A nanobody against an I42 family protease inhibitor

The target was a protease inhibitor I42 family protein from unclassified Roseateles, possibly a single domain of it: MRLKFEAGKPFELKLGSAPSTGYLWEPLTPPAGLRVSELAMEQVAAPSPGDGGQQVFQVLADKPGHYVLAFQYKRRWEREPIETRVIELDLY

The starting binder was a nanobody (VHH) of 125 residues: QVQLQESGGGLVQPGGSLRLSCAASGLTVSRSTTGWFRQAPGKEREFVAMIVRNTDDTDYADSVKGRFTISRDNGKNTVYLQMDSLKPEDTAVYYCAADRIVSLDYRYPEFWDSWGQGTQVTVSS

Residues are numbered sequentially along each chain, not by an antibody scheme. All structures and effects on binding were computed with a model, and none was measured.

The site lay mainly on the target's strands, taking in R2 to F5, E12 to L15, Q54, R85 and I87, along with the terminal M1. In the starting design, the binder's CDR2 residues V52, R53 and T55 rested on target L3, F5 and K4, respectively. In CDR3, V102 and L104 made backbone-to-backbone hydrogen bonds with target K14, much as neighbouring strands do. Binder D99 and D113 formed salt bridges with that same lysine, and D105 paired with target R85.

Step 1. N54R + I101P reduced predicted binding relative to the starting design, which remained the running best. Binder N54 had only grazed target Y92, whereas I101 had lain across target E12, L13 and K14. The variant could not be placed reliably, so its contacts were unknown. Proline may have distorted the backbone just ahead of the stretch that paired with K14, although the arginine could also have contributed.

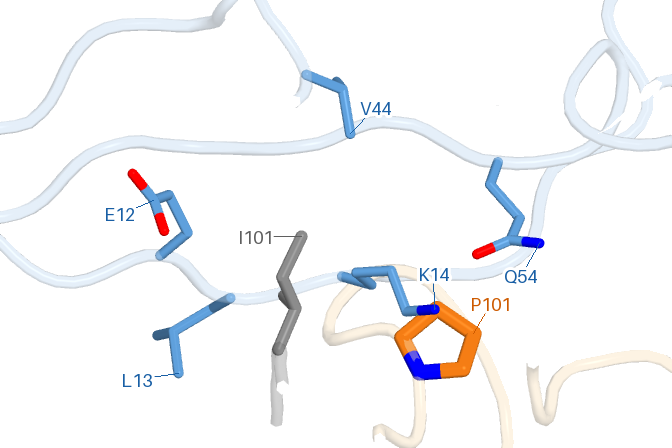
I101P, laid onto the earlier design's pose near target E12, L13 and K14, with the old side chain gray, the new one orange and target residues blue. Throughout, dashed lines are the polar contacts of just the one model drawn; the text goes by what most predictions agree on, which may be fewer bonds.

Step 2. With T33S + T55S, predicted binding was essentially unchanged, and the pair was not kept. Binder position 33, in CDR1, had no persistent target contact as either residue. At position 55, removing threonine's methyl group left only light contact with target R2 and K4, while binder D57 gained a hydrogen bond to the R2 backbone. The loss and gain may have offset each other.

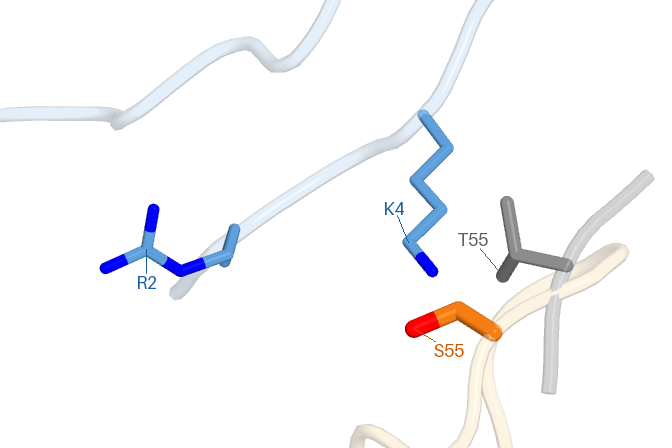
T55S beside target R2 and K4.

Step 3. Predicted affinity fell sharply with L104E + F111R, and both were discarded. Binder L104 had packed against target L15 and I87, and F111 against target G16 and Q54. No dependable pose emerged. A carboxylate would be costly to bury among aliphatic side chains, and an arginine might be repelled by target K14, but the two effects could not be separated.

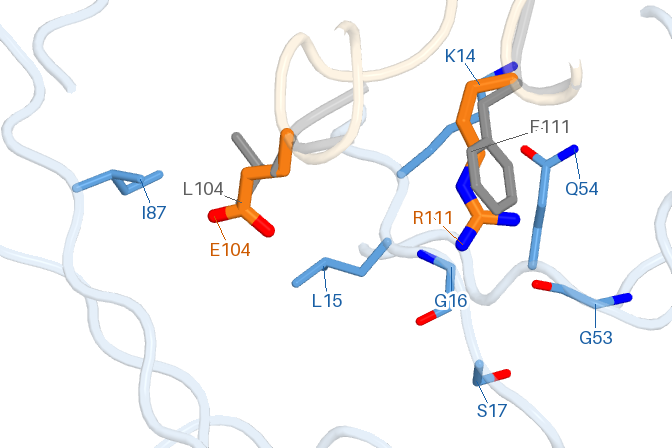
L104E + F111R, laid onto the earlier design's pose, with target K14, L15, G16, Q54 and I87.

Step 4. T55Y + D99E + S103G + D105N lowered predicted affinity, leaving the running best as it was. Binder T55 had contacted target K4, D99 and S103 had engaged K14, and D105 had paired with R85. The new pose was uncertain. Glutamate kept the charge at 99 but lengthened its reach, asparagine removed the charge at 105, and glycine may have loosened the segment paired with K14.

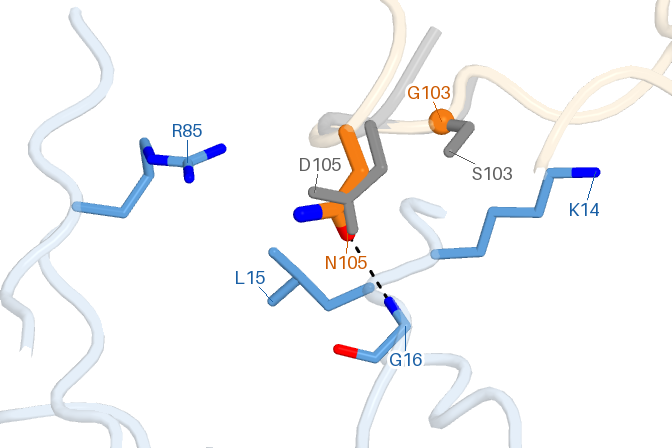
D105N and S103G, shown with target K14, L15, G16 and R85.

Step 5. I101R + S103W + L104Q + D105S brought a large decrease in predicted affinity and was dropped. These replacements rewrote most of the CDR3 stretch that had run along target E12 to G16, and the model found no convincing arrangement. Exchanging the binder's isoleucine and leucine for polar residues plausibly sacrificed hydrophobic packing, while tryptophan added bulk where a small serine had met target K14.

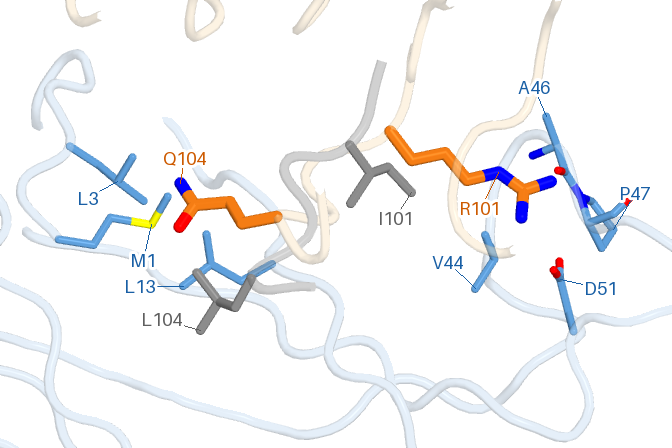
L104Q and I101R, laid onto the earlier design's pose, with target M1, L3, L13 and V44 among the residues drawn.

Step 6. Predicted binding was greatly reduced by V52N + D99P + Y106S, so the starting design stayed ahead. Binder V52 had rested on target L3, Y106 on M1, and D99 had neutralized K14. With no reliable pose, the cause could only be inferred: nonpolar contact surface was removed from both loops, along with a charge partner for the lysine.

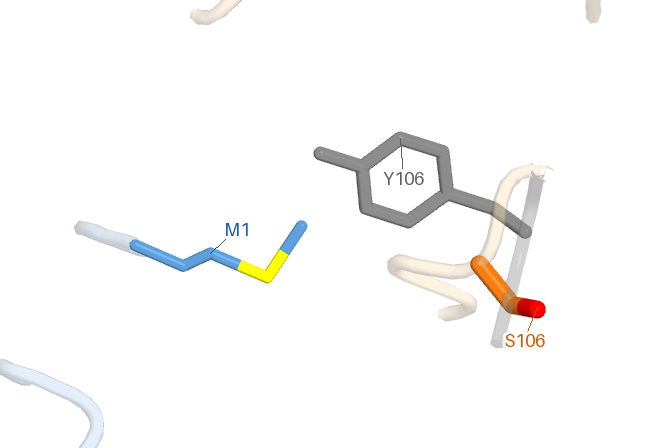
Y106S, laid onto the earlier design's pose, next to target M1.

Step 7. N54Y + D57E + D99V + D105I also lowered predicted affinity steeply and was set aside. Binder N54 and D57 had been at the fringe, but D99 and D105 had formed salt bridges with target K14 and R85. The variant's position was unresolved. Putting branched hydrocarbons beside those positive charges was a possible cause, though neither replacement was isolated.

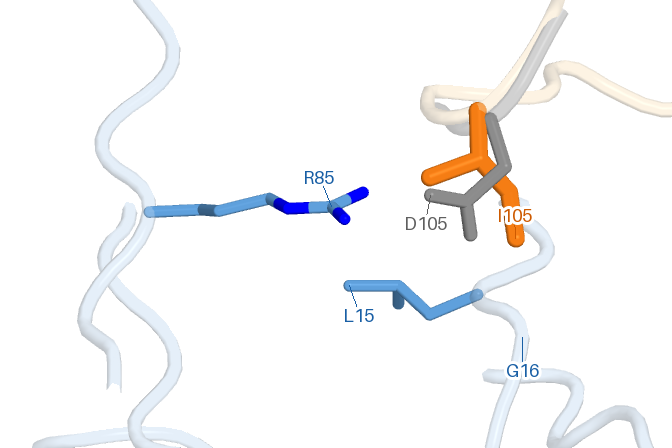
D105I, laid onto the earlier design's pose, with target L15, G16 and R85.

Step 8. After Y106E + F111P, predicted affinity decreased greatly, and the running best stood. The binder's aromatic rings had covered target M1 on one side and G16 and Q54 on the other, and no trustworthy pose remained without them. Glutamate would be a poor partner for a methionine side chain, and proline may have bent CDR3 unfavorably.

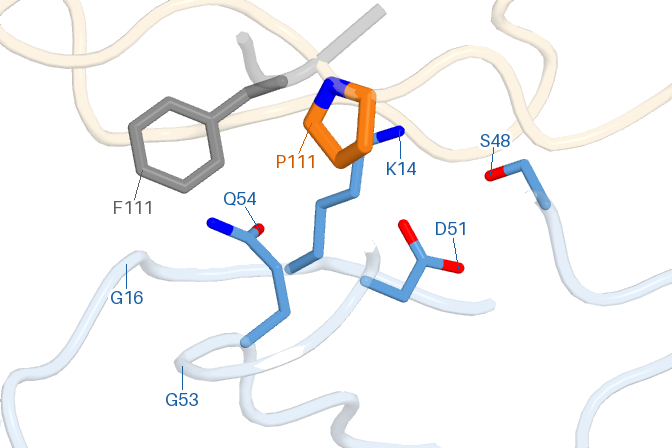
F111P with target K14, G16 and Q54 among its neighbours.

Step 9. S32A + V102Q + E110Q raised predicted affinity and became the running best. Binder Q102 packed against target L3, F5 and L13 as valine had, and preserved the backbone pairing with K14. Glutamine's methylene groups could presumably supply similar nonpolar contact. Position 32 stayed off the interface, and position 110 still only brushed target Q54. The contacts therefore did not explain the gain.

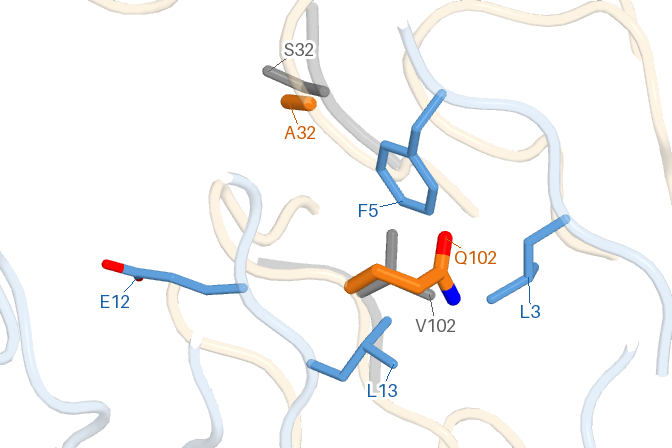
V102Q and S32A, with target L3, F5, E12 and L13.

Step 10. Q102W + S103W + D105E + Q110H cut predicted affinity severely and was not carried forward. Binder Q102 and S103 had sat close against target L13 and K14, with D105 reaching R85 and Q110 at the margin. No pose could be assigned with confidence. Adjacent tryptophans may have been too bulky to let the two backbones meet.

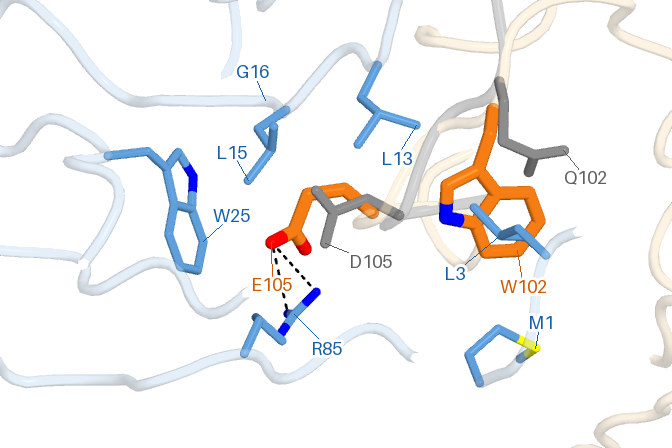
Q102W and D105E, with target M1, L3, L13, G16 and R85 among the residues drawn.

Step 11. With T33S + R53P + T55S + F111S, predicted affinity rose substantially, giving a new running best. Binder P53 kept the contact with target F5, S55 lay against K4, and N54 now packed on K4 and hydrogen-bonded to its backbone. S111 gave up phenylalanine's packing on target G16 and Q54, and its backbone bonded to K14 instead. Binder Q102 traded contact with target F5 for M1, D113 lost its salt bridge, and S33 made no steady contact.

Proline may have steadied CDR2 while removing a positive charge near the target's basic first strand, and the small serine may have let CDR3 approach K14. Since T33S + T55S had been neutral in step 2, R53P and F111S were the likelier contributors, but neither was tested alone.

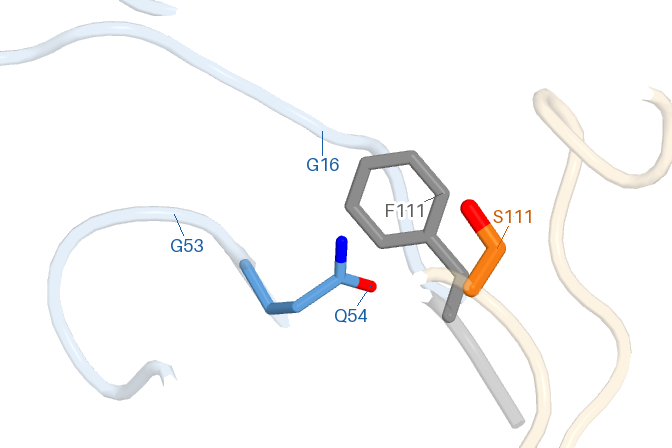
F111S beside target G16, G53 and Q54.

Step 12. Predicted binding was much reduced with N54R + S55H + I101L + S111D, and none was retained. Binder N54 and S55 had engaged target K4, I101 had covered E12 to K14, and S111 had bonded to K14. The variant had no well-defined pose. Larger CDR2 side chains, one of them positive, may have fitted poorly beside K4, and the cost of the conservative I101L could not be judged separately.

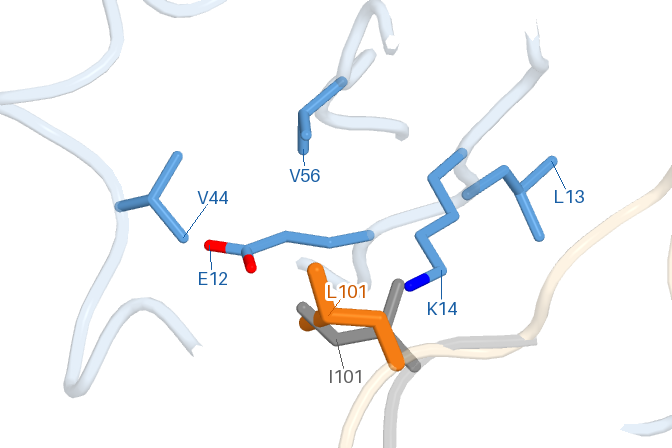
I101L with target E12, L13, K14, V44 and V56.

Step 13. Y108P + D113K improved predicted binding and took over as the running best. Binder position 108 made no lasting target contact before or after, and K113 just reached target E42, where the aspartate had had no steady partner. Binder L104 exchanged contact with target M1 for L13, D99 came near the like-charged E42, and D105 lost both its bond to the G16 backbone and its salt bridge with R85. Proline may have stiffened the loop and lysine offered weak attraction to E42, but these mixed changes gave no clear explanation. They did suggest that the R85 salt bridge was dispensable.

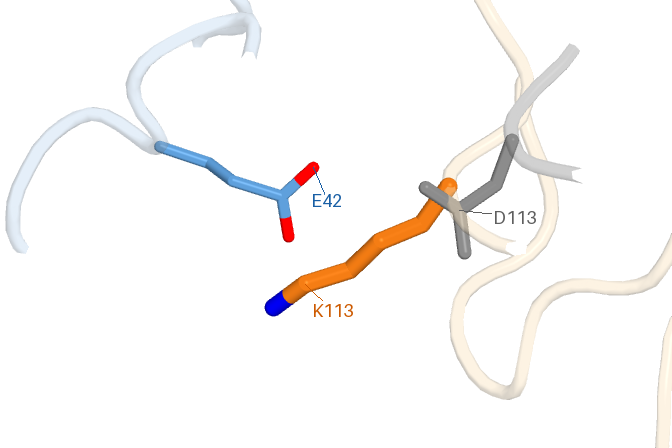
D113K and target E42.

Step 14. Predicted affinity decreased with L104V + Y106W, so the step 13 design was kept. Binder L104 had reached target L13, L15, F71 and I87. Valine preserved the backbone pairing with K14 and packed on L15, R85 and I87, but no longer reached L13 or F71. W106 lay on target M1 as tyrosine had, and new contacts from binder K113 to target A46 and S48 evidently did not compensate. The likeliest reading was that valine was too short to fill the hydrophobic patch, although the tryptophan could have shared the blame.

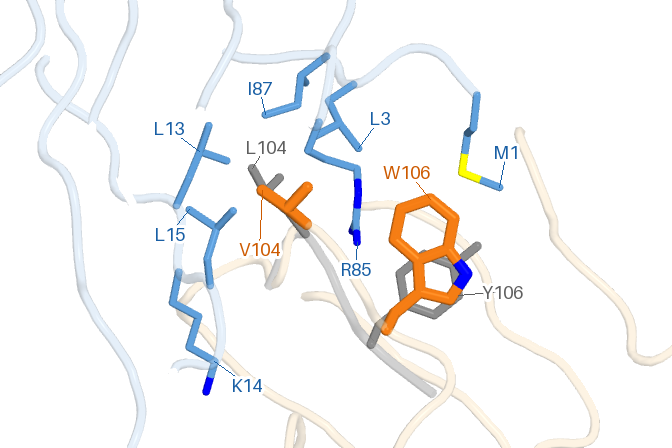
L104V + Y106W, with target M1, L13, K14, L15, R85 and I87.

Step 15. S33D + V52L + Q102P + P108D produced a large fall in predicted affinity and was rejected. Binder P102 kept a backbone bond to target K14 and contact with L3, but lost M1 and L13. L52 still touched target L3, while binder P53, N54 and L104 lost their packing on target F5, K4 and L13, respectively. Neither new aspartate made steady contact, and gains near target G16 and Q54 did not make up the difference. The rigid proline or the longer leucine may have shifted the loops off the strands.

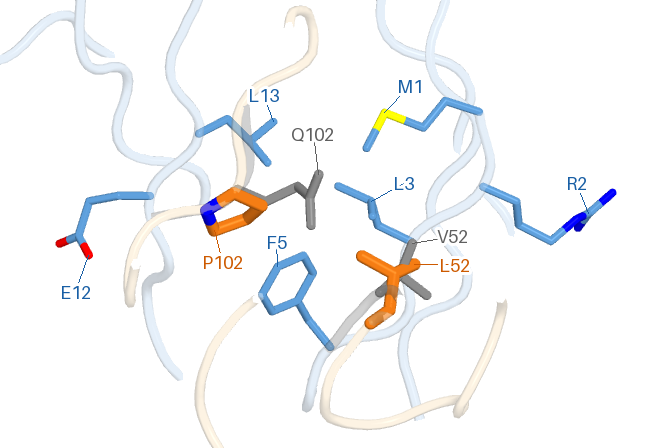
Q102P and V52L, with target M1, L3, F5 and L13 among the residues drawn.

Step 16. N54Q + I101V + L104T + S111R sharply reduced predicted binding, and the running best was unchanged. The model could not settle on a pose. Threonine was shorter and more polar than the leucine that had reached target L13, L15, F71 and I87, and valine offered less surface to E12 through K14. Lengthening binder N54 may have upset its bond to target K4, and R111 would have put positive charge near K14.

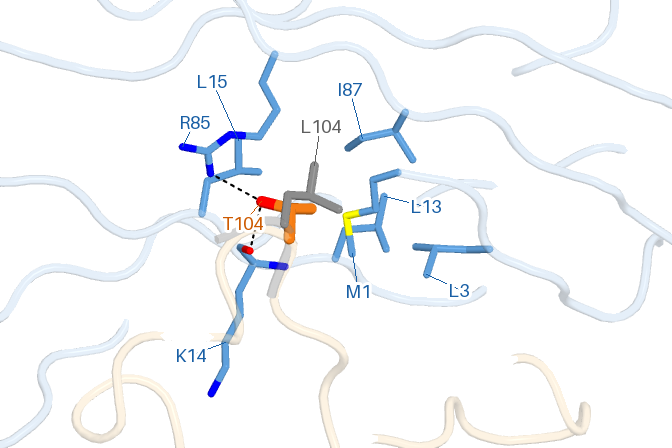
L104T with target L13, K14, L15, R85 and I87 among its neighbours.

The best design overall came from step 13. It carried S32A + T33S + R53P + T55S + V102Q + Y108P + E110Q + F111S + D113K, with a confidently modelled interface and predicted binding far better than at the start.

Its sequence was: QVQLQESGGGLVQPGGSLRLSCAASGLTVSRASTGWFRQAPGKEREFVAMIVPNSDDTDYADSVKGRFTISRDNGKNTVYLQMDSLKPEDTAVYYCAADRIQSLDYRPPQSWKSWGQGTQVTVSS

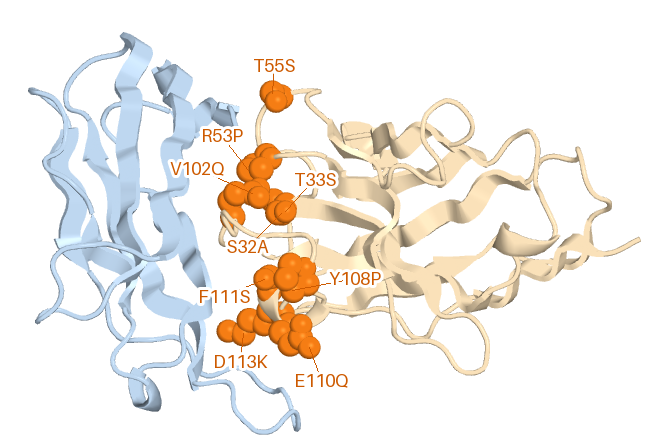
The whole final complex, with the target pale blue, the binder pale orange and side chains that differ from the start as orange spheres.

For this target, the predictions favored a CDR3 that ran alongside K14, pairing with its backbone through binder positions 102 and 104. Leucine at 104 suited the hydrophobic patch of target L13, L15, F71 and I87, and position 102 accepted valine or glutamine. Around target K14, the preferred binder had isoleucine at 101, aspartate at 99 for the salt bridge, and small serines at 103 and 111, with tyrosine at 106 covering target M1. In CDR2, the compact run of V52, P53, N54 and S55 suited target L3, K4 and F5.

The predictions disfavored designs with shorter or polar residues at binder 104, proline at 99, 101, 102 or 111, tryptophan at 103, larger residues at 54, or charge at 111. Proline was accommodated at 53 and 108, outside the paired stretch. Because every step combined several replacements, these preferences were inferences from groups of changes.